Engineer: The target is a carrier domain-containing protein from Pseudomonas: MKEQILGIIYNAIENENHSLAQPISLEKGENTALYGVGGVLDSMSLVSIVIDVEQMIEEQLGVKMTLVNDSAMSPKRSPFQSVNTFANYILELNAQVSHGR
The starting antibody Fv is: VH: QVQLVQSGAEVKKPGASVKVSCKGSGYTFTDQKIHWVRQAPGQRLEWIGEIFPYTARPKYNQKFKGRVTLTVDISASTAYMELSSLRSEDTAVYYCARLLTGDHPGLDIWGQGTLVTVSS VL: DVVMTQSPLSLPVTPGEPASISCRSSQSLGRFLGALFLNWYLQKPGQSPQLLIYGASNRASGVPDRFSGSGSGTDFTLKISRVEAEDVGVYYCMQFLRGPFTFGQGTKVEIK

The two are predicted to dock like this:
């Protein structure tokens, strides 16, 4: 599950790189910074990545998730600081959907 | 003065193609995306697609399938929209617009519009 | 696709009176990391659209302070505190969150 989620996130980042003057390097793998400390994305670029990930999860895994919602927190508590925190957030939400939460 | 200036009105027959130009001035053309939006008579605005001039990579509204091609000529600071296999339903005013970058997106500068009329 | 629904579709107003336009989205637009992806545009007769409000509540450059925007989630409002003759035209809301980006039907504001 996590490897599929990481692959989806990497694909979404690579697609967004076509819209960035300074592409995000994936050399650090899941330690890649996205938003906040060490991250270079503004909120529009981040939201584009997150929406693409929602769509790919539904297409490839058959799970409908809403990753962009009113509970998507302030920048201080964002799950989008790195690829790793983003992947773990998705895994946590998927566990909740599976148990009806 | 930031401006987008579009090419003039076109009259086309069904099945033809049209290419609308959009020349930007007063800003660094490669820094900001260009969006294309159309408005058929009496209808709401409809998003066609976007292109980032720096990368020359477009994104499209799937409604237009393979009929729309967005390109740029960076040396001329000009974006182009080509629409092929024209139908009477494609009669509309076509706008280009510049994306205001940052945390709150918006189309802050619009071209004057290009009327494309498709009639037999 | 996210459907944007405006109300009313026609709004005759007396100069100097307030006007209010509602926009509702079929899906929550959310406040994502402090940002809202809802815009308002005015298309005056015979002109291109012009940006009035971005981020649901921020006035674009040169827009008079009689225009204000508010709302979140699925419900958004544009208010004009005192309508002037130059404010006539069609007002559109637009969501800029989920592709394809979509506009409302428009609200025609005219002097009665």
């Amino acid at each position: 599950m996590k490897e599929q989620i990481l692959g989806i996130i990497y694909n979404a980042i690579e697609n967004e790189n076509h819209s960035l003057a300074q592409p995000i390097s994936l050399e650090k793998g899941e330690n890649t910074a996205l938003y906040g400390v060490g991250g270079v994305l503004d909120s529009m670029s981040l939201v584009s990545i997150v929406i693409d990930v929602e769509q790919m999860i539904e297409e490839q895994l058959g799970v409908k998730m809403t990753l962009v919602n009113d509970s998507a927190m302030s920048p201080k508590r964002s799950p989008f600081q790195s690829v790793n925190t983003f992947a773990n957030y998705i895994l946590e939400l998927n566990a909740q959907v599976s148990h009806g939460r | 003065q930031v401006q987008l200036v579009q090419s003039g009105a076109e009259v086309k027959k069904p099945g033809a193609s049209v290419k609308v130009s959009c020349k930007g001035s007063g800003y660094t053309f490669t820094d900001q995306k260009i969006h294309w939006v159309r408005q058929a008579p009496g209808q709401r605005l409809e998003w066609i697609g976007e292109i980032f001039p720096y990368t020359a990579r477009p994104k499209y509204n799937q409604k237009f399938k393979g009929r729309v091609t967005l390109t740029v000529d960076i040396s001329a600071s000009t974006a182009y929209m080509e629409l092929s296999s024209l139908r009477s339903e494609d009669t509309a005013v076509y706008y280009c617009a510049r994306l205001l970058t940052g945390d709150h997106p918006g189309l802050d500068i619009w071209g004057q519009g290009t009327l494309v009329t498709v009639s037999s | 696709d996210v459907v944007m629904t405006q109300s009313p579709l026609s709004l005759p107003v007396t100069p100097g009176e307030p006007a209010s336009i509602s926009c509702r989205s079929s899906q929550s637009l959310g406040r994502f990391l402090g940002a809202l992806f809802l815009n308002w545009y005015l298309q005056k007769p015979g002109q291109s659209p012009q940006l009035l409000i971005y981020g649901a509540s921020n006035r674009a450059s040169g827009v008079p302070d009689r225009f204000s925007g508010s709302g979140s989630g699925t419900d958004f409002t544009l208010k004009i505190s005192r309508v002037e003759a130059e404010d006539v035209g069609v007002y559109y809301c637009m969501q800029f969150l989920r592709g394809p980006f979509t506009f409302g039907q428009g609200t025609k504001v005219e002097i009665k």

Analyst: All structures and binding effects here are computed predictions, not measurements.

Engineer: The first step is L:R98L, with each chain numbered sequentially, H: and L: marking heavy and light, and target residues unprefixed. The arginine rests against I51 and forms a salt bridge with E54. What does the substitution do to affinity?

Analyst: It lowers predicted affinity sharply, leaving no reliable bound structure. Leucine might still reach I51 but cannot pair with E54, so the lost charge probably matters.

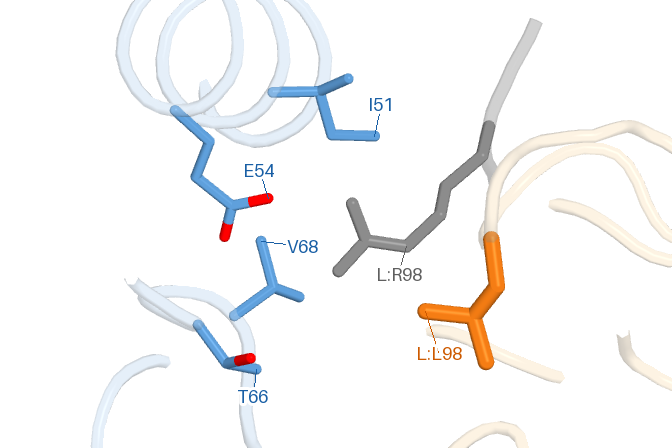
L:R98L near I51 and E54, with the old side chain gray, the new one orange and target residues blue. Each close-up shows one of several predicted models, with close polar atoms joined by dashes; a bond that most other predictions lack is treated as absent in the text.

Engineer: H:K59 forms a salt bridge with E16. Is H:K59Q an upgrade?

Analyst: No, a predicted downgrade, and the new contacts are uncertain. Glutamine is long and polar but neutral, which suggests that polarity alone cannot replace the charge opposite E16.

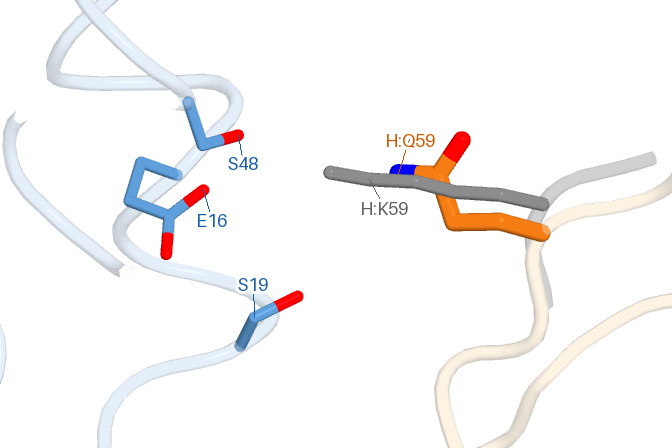
H:K59Q with target residues E16, S19 and S48.

Engineer: H:F52 lies against S19 and L20. Describe the binding consequence of H:F52L.

Analyst: Decline, according to the prediction. No clear binding geometry emerges, but the flat ring may cover this patch better than a smaller, branched leucine.

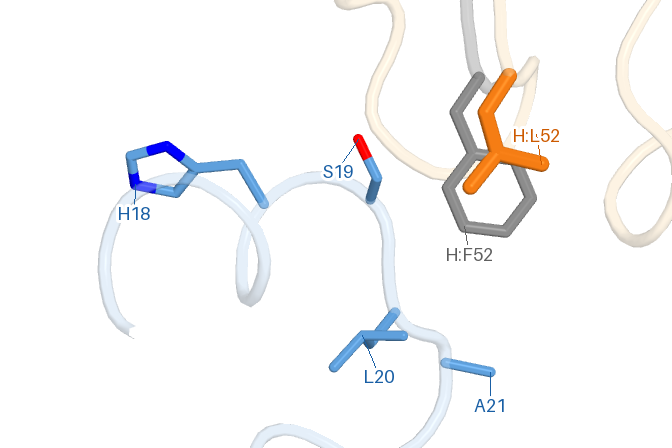
H:F52L beside the target stretch from H18 to A21.

Engineer: H:D103 sits against S43, hydrogen bonding to its side chain and backbone. What's the effect of H:D103N on binding?

Analyst: Negative, as modelled, with the binder's placement unresolved. Asparagine keeps the shape but loses the charge and trades an acceptor for a donor, which could upset those hydrogen bonds.

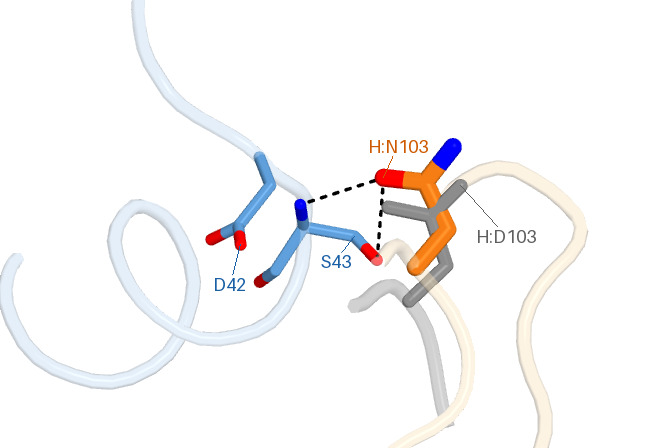
H:D103N with target residues D42 and S43.

Engineer: H:T55 touches H18 and hydrogen bonds to its backbone. Does H:T55H make the association less stable?

Analyst: Yes, it is predicted to be less stable. The contacts cannot be read reliably, but a bulky ring probably cannot reproduce the short reach of threonine's hydroxyl.

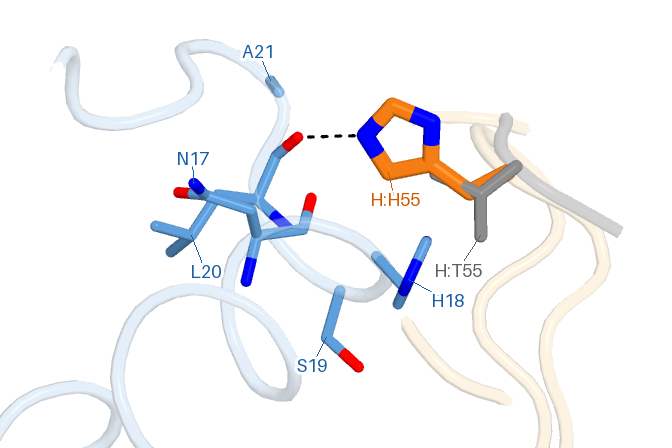
H:T55H beside target residues N17, H18 and S19.

Engineer: H:K33 only grazes S19. If we introduce H:K33T, should we expect the binder to improve?

Analyst: No, expect a large decline, with no dependable bound arrangement. Such a faint contact does not explain the loss.

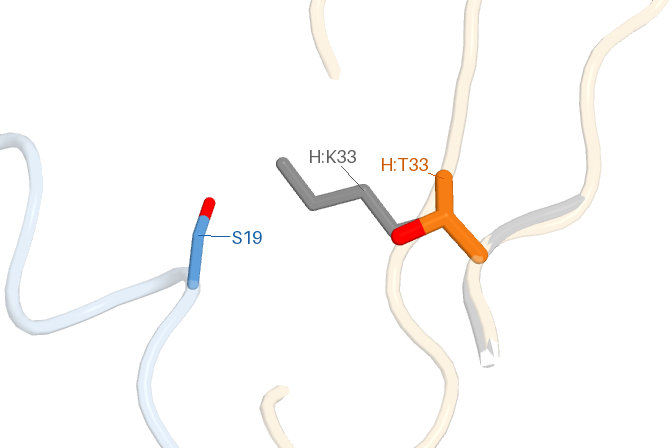
H:K33T overlaid on the baseline's pose, near target residue S19.

Engineer: H:G102 makes marginal contact with D42 and M44. What does H:G102H do to affinity?

Analyst: It lowers predicted affinity, and the docking becomes uncertain. Histidine may crowd the target, or CDR-H3 may need a backbone shape that glycine adopts more easily.

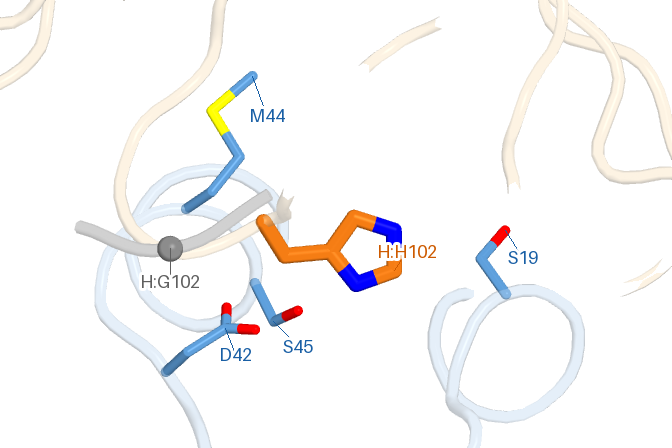
H:G102H with target residues D42, M44 and S45.

Engineer: L:G30 brushes N69 and D70. Is L:G30P an upgrade?

Analyst: Yes, a predicted upgrade, and it becomes the baseline. Proline settles against V68 and N69, although H:R57 loses its hydrogen bond to H18 and L:L97 loses contact with V47. The ring adds nonpolar surface and may hold CDR-L1 in a shape suited to the target.

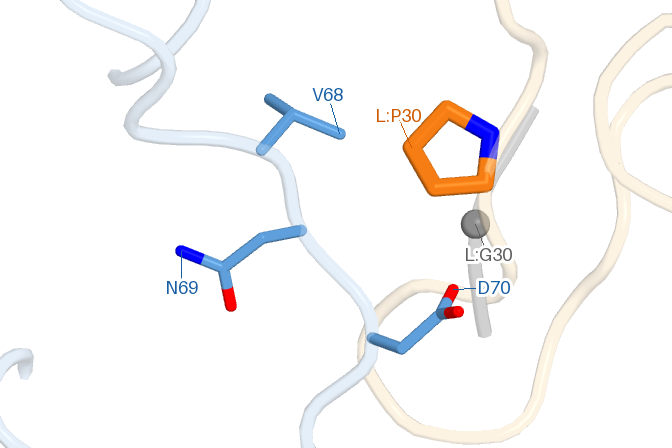
L:G30P with target residues V68, N69 and D70.

Engineer: In this baseline, L:F32 nestles among V47, V50, V68 and F80. Give me a verdict on the binding consequence of L:F32Y.

Analyst: Decline, as computed. Tyrosine keeps V47 but exchanges the other partners for S43, L46 and M73. Elsewhere, L:P30 gains D70, L:F37 gains S43, L:L33 loses S43 and L:L97 loses I51. The hydroxyl is probably unwelcome in that hydrophobic pocket and displaces the ring, so phenylalanine stays.

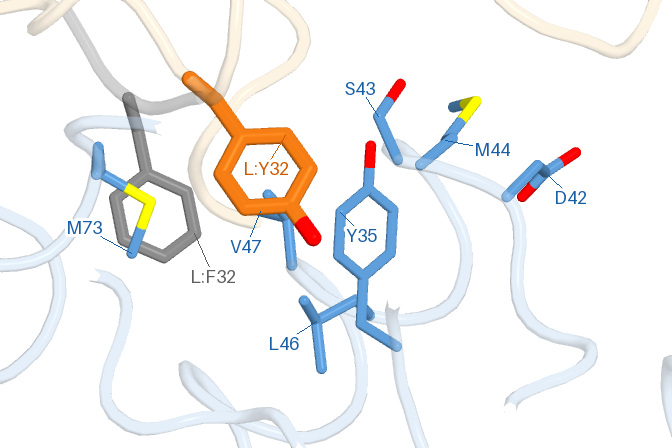
L:F32Y with target residues S43, L46, V47 and M73.

Engineer: Back to H:K33 and its slight touch on S19. What's the effect of H:K33Y on binding?

Analyst: Strongly negative in the prediction, with no trustworthy structure. A large aromatic fares poorly just as small threonine does, so bulk alone seems not to be what lysine supplies.

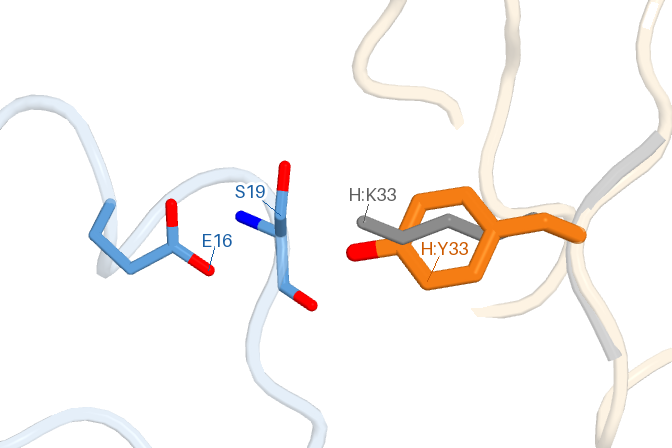
H:K33Y overlaid on the baseline's pose, near target residues E16 and S19.

Engineer: H:T55D replaces the threonine bonded to the backbone of H18. Does it make the association less stable?

Analyst: Yes, modelled stability falls, and the pose is unsettled. If threonine donates its hydrogen bond to a backbone carbonyl, charged aspartate cannot do the same. Together with the histidine result, this points to a preference for a small side chain with a hydroxyl.

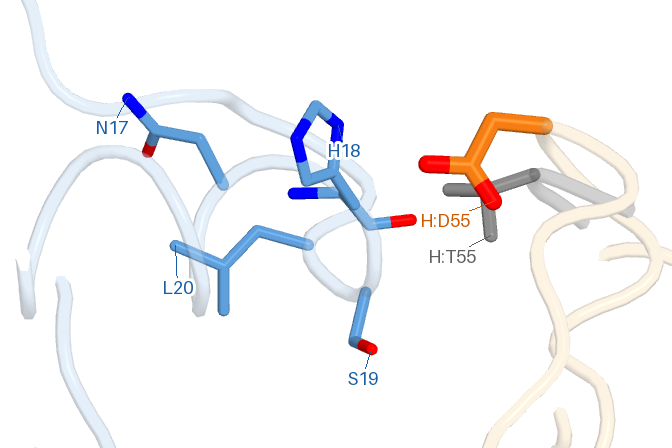
H:T55D beside the target stretch from N17 to L20.

Engineer: If we introduce H:K33N, again replacing the lysine that skims S19, should we expect improvement?

Analyst: No, expect a decline. Asparagine makes no consistent target contact, while the H:G102 backbone gains a hydrogen bond to S43 and L:L97 loses I51. All three replacements remove a positive charge, so lysine may contribute longer-range attraction or support nearby loops. The contacts do not settle it.

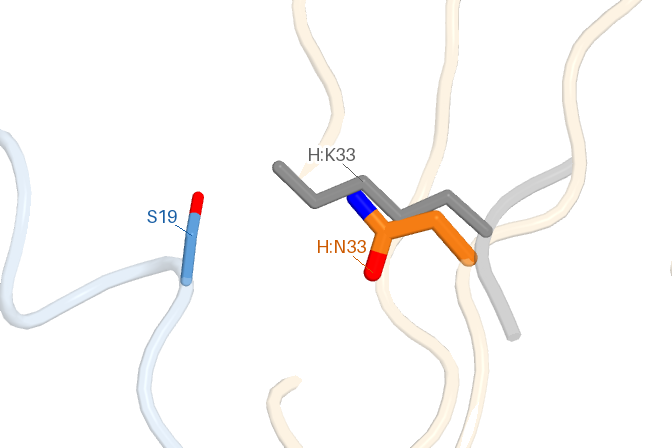
H:K33N with target residue S19.

Engineer: H:R57 now leans on H18 without a hydrogen bond. What does H:R57Y do to affinity?

Analyst: It raises predicted affinity and joins L:G30P in the baseline. Tyrosine also lies against H18, so no new partner explains the gain. An aromatic ring may simply fit histidine better than flexible arginine does.

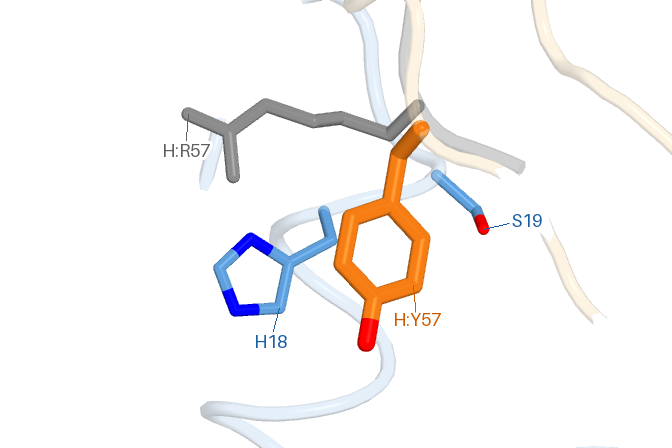
H:R57Y with target residues H18 and S19.

Engineer: L:R31 hydrogen bonds to D70 through its own backbone. Is L:R31K an upgrade?

Analyst: No, more of a predicted sidegrade, so the baseline keeps arginine. Lysine makes the same backbone bond and carries the same charge, which likely explains why so little changes.

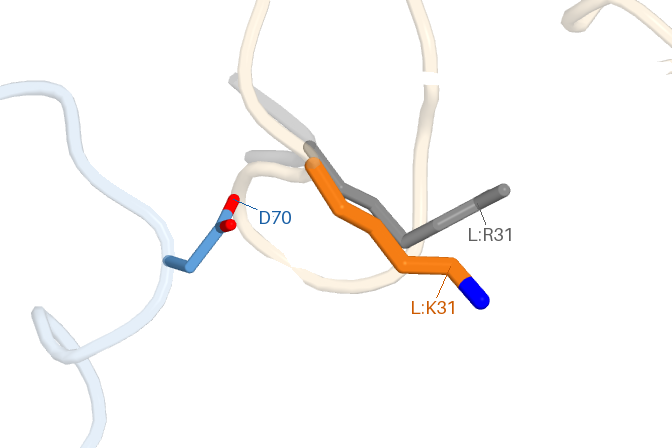
L:R31K with target residue D70.

Engineer: H:K59L replaces the lysine paired with E16. Describe the binding consequence.

Analyst: Decline, and the predicted drop is large. No convincing pose remains. Like glutamine, leucine cannot form the salt bridge, and it may also leave E16 facing a nonpolar surface.

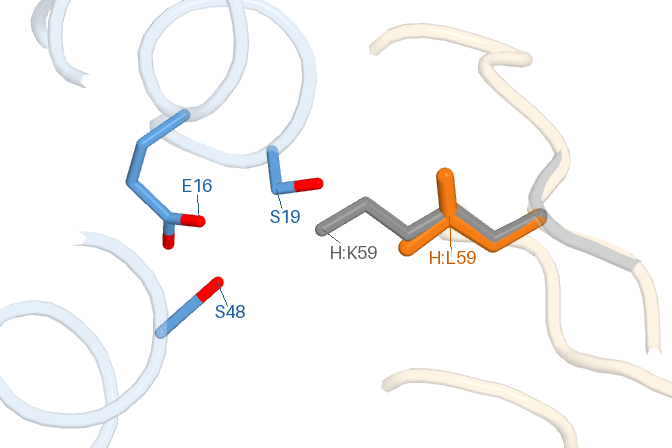
H:K59L overlaid on the baseline's pose, near target residues E16, S19 and S48.

Engineer: L:L33 contacts Y35, S43, L46 and M73. What's the effect of L:L33W on binding?

Analyst: Positive, as predicted, and the substitution enters the baseline. Tryptophan keeps Y35 and M73 and trades S43 and L46 for S74 and S78. H:G102 gains a backbone-to-backbone hydrogen bond with M44, and H:D103 gains contact with D42 and a hydrogen bond to S43, while H:F52 loses L20. The broad indole probably covers more surface and may help CDR-H3 settle into place.

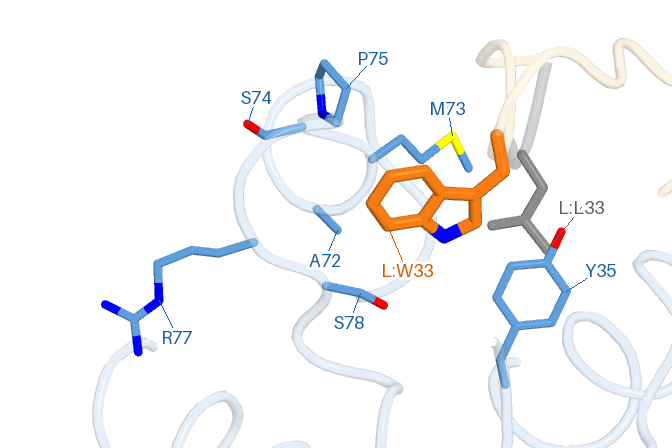
L:L33W with target residues Y35, M73, S74 and S78.

Engineer: Which design ranks best overall?

Analyst: The one carrying L:G30P/H:R57Y/L:L33W, which is predicted to bind far better than the start and has a confidently modelled interface. Its sequence is: VH: QVQLVQSGAEVKKPGASVKVSCKGSGYTFTDQKIHWVRQAPGQRLEWIGEIFPYTAYPKYNQKFKGRVTLTVDISASTAYMELSSLRSEDTAVYYCARLLTGDHPGLDIWGQGTLVTVSS VL: DVVMTQSPLSLPVTPGEPASISCRSSQSLPRFWGALFLNWYLQKPGQSPQLLIYGASNRASGVPDRFSGSGSGTDFTLKISRVEAEDVGVYYCMQFLRGPFTFGQGTKVEIK

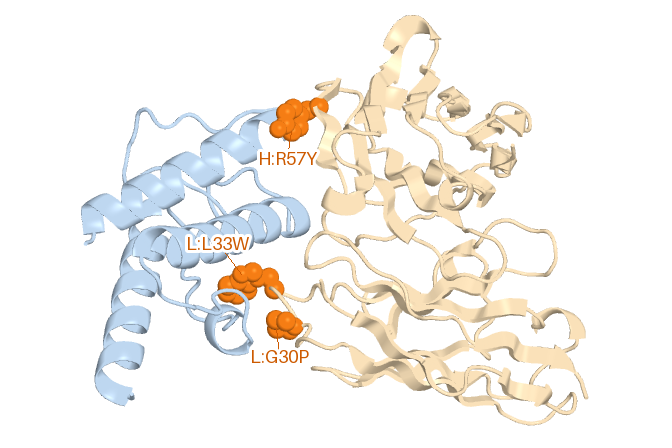
The final complex, with the target pale blue, the binder pale orange and the side chains of L:G30P/H:R57Y/L:L33W as orange spheres.

Engineer: What does this target want from a binder?

Analyst: The predictions favor nonpolar side chains around M44 and V47. H:L99, H:P105, L:F37, L:F96 and L:F101 surround M44, while L:L97 and L:F32 meet V47. In CDR-L1, they favor rigid L:P30 against V68 and N69, a ring without a hydroxyl at L:F32, and a large aromatic at L:W33 against Y35 and M73.

Around that core, they favor positive charges opposite the glutamates, H:K59 for E16 and L:R98 for E54, and the carboxylate of H:D103 at S43. The stretch from H18 to A21 suits the aromatics H:F52, H:Y54 and H:Y57, with small H:T55 bonding to its backbone. L:R31 tolerates lysine.

They argue against neutralizing the salt bridges or H:D103, swapping the H:F52 ring for leucine, putting a bulky residue at H:G102, or adding bulk or negative charge at H:T55. They also favor keeping H:K33, even though it hardly contacts the target.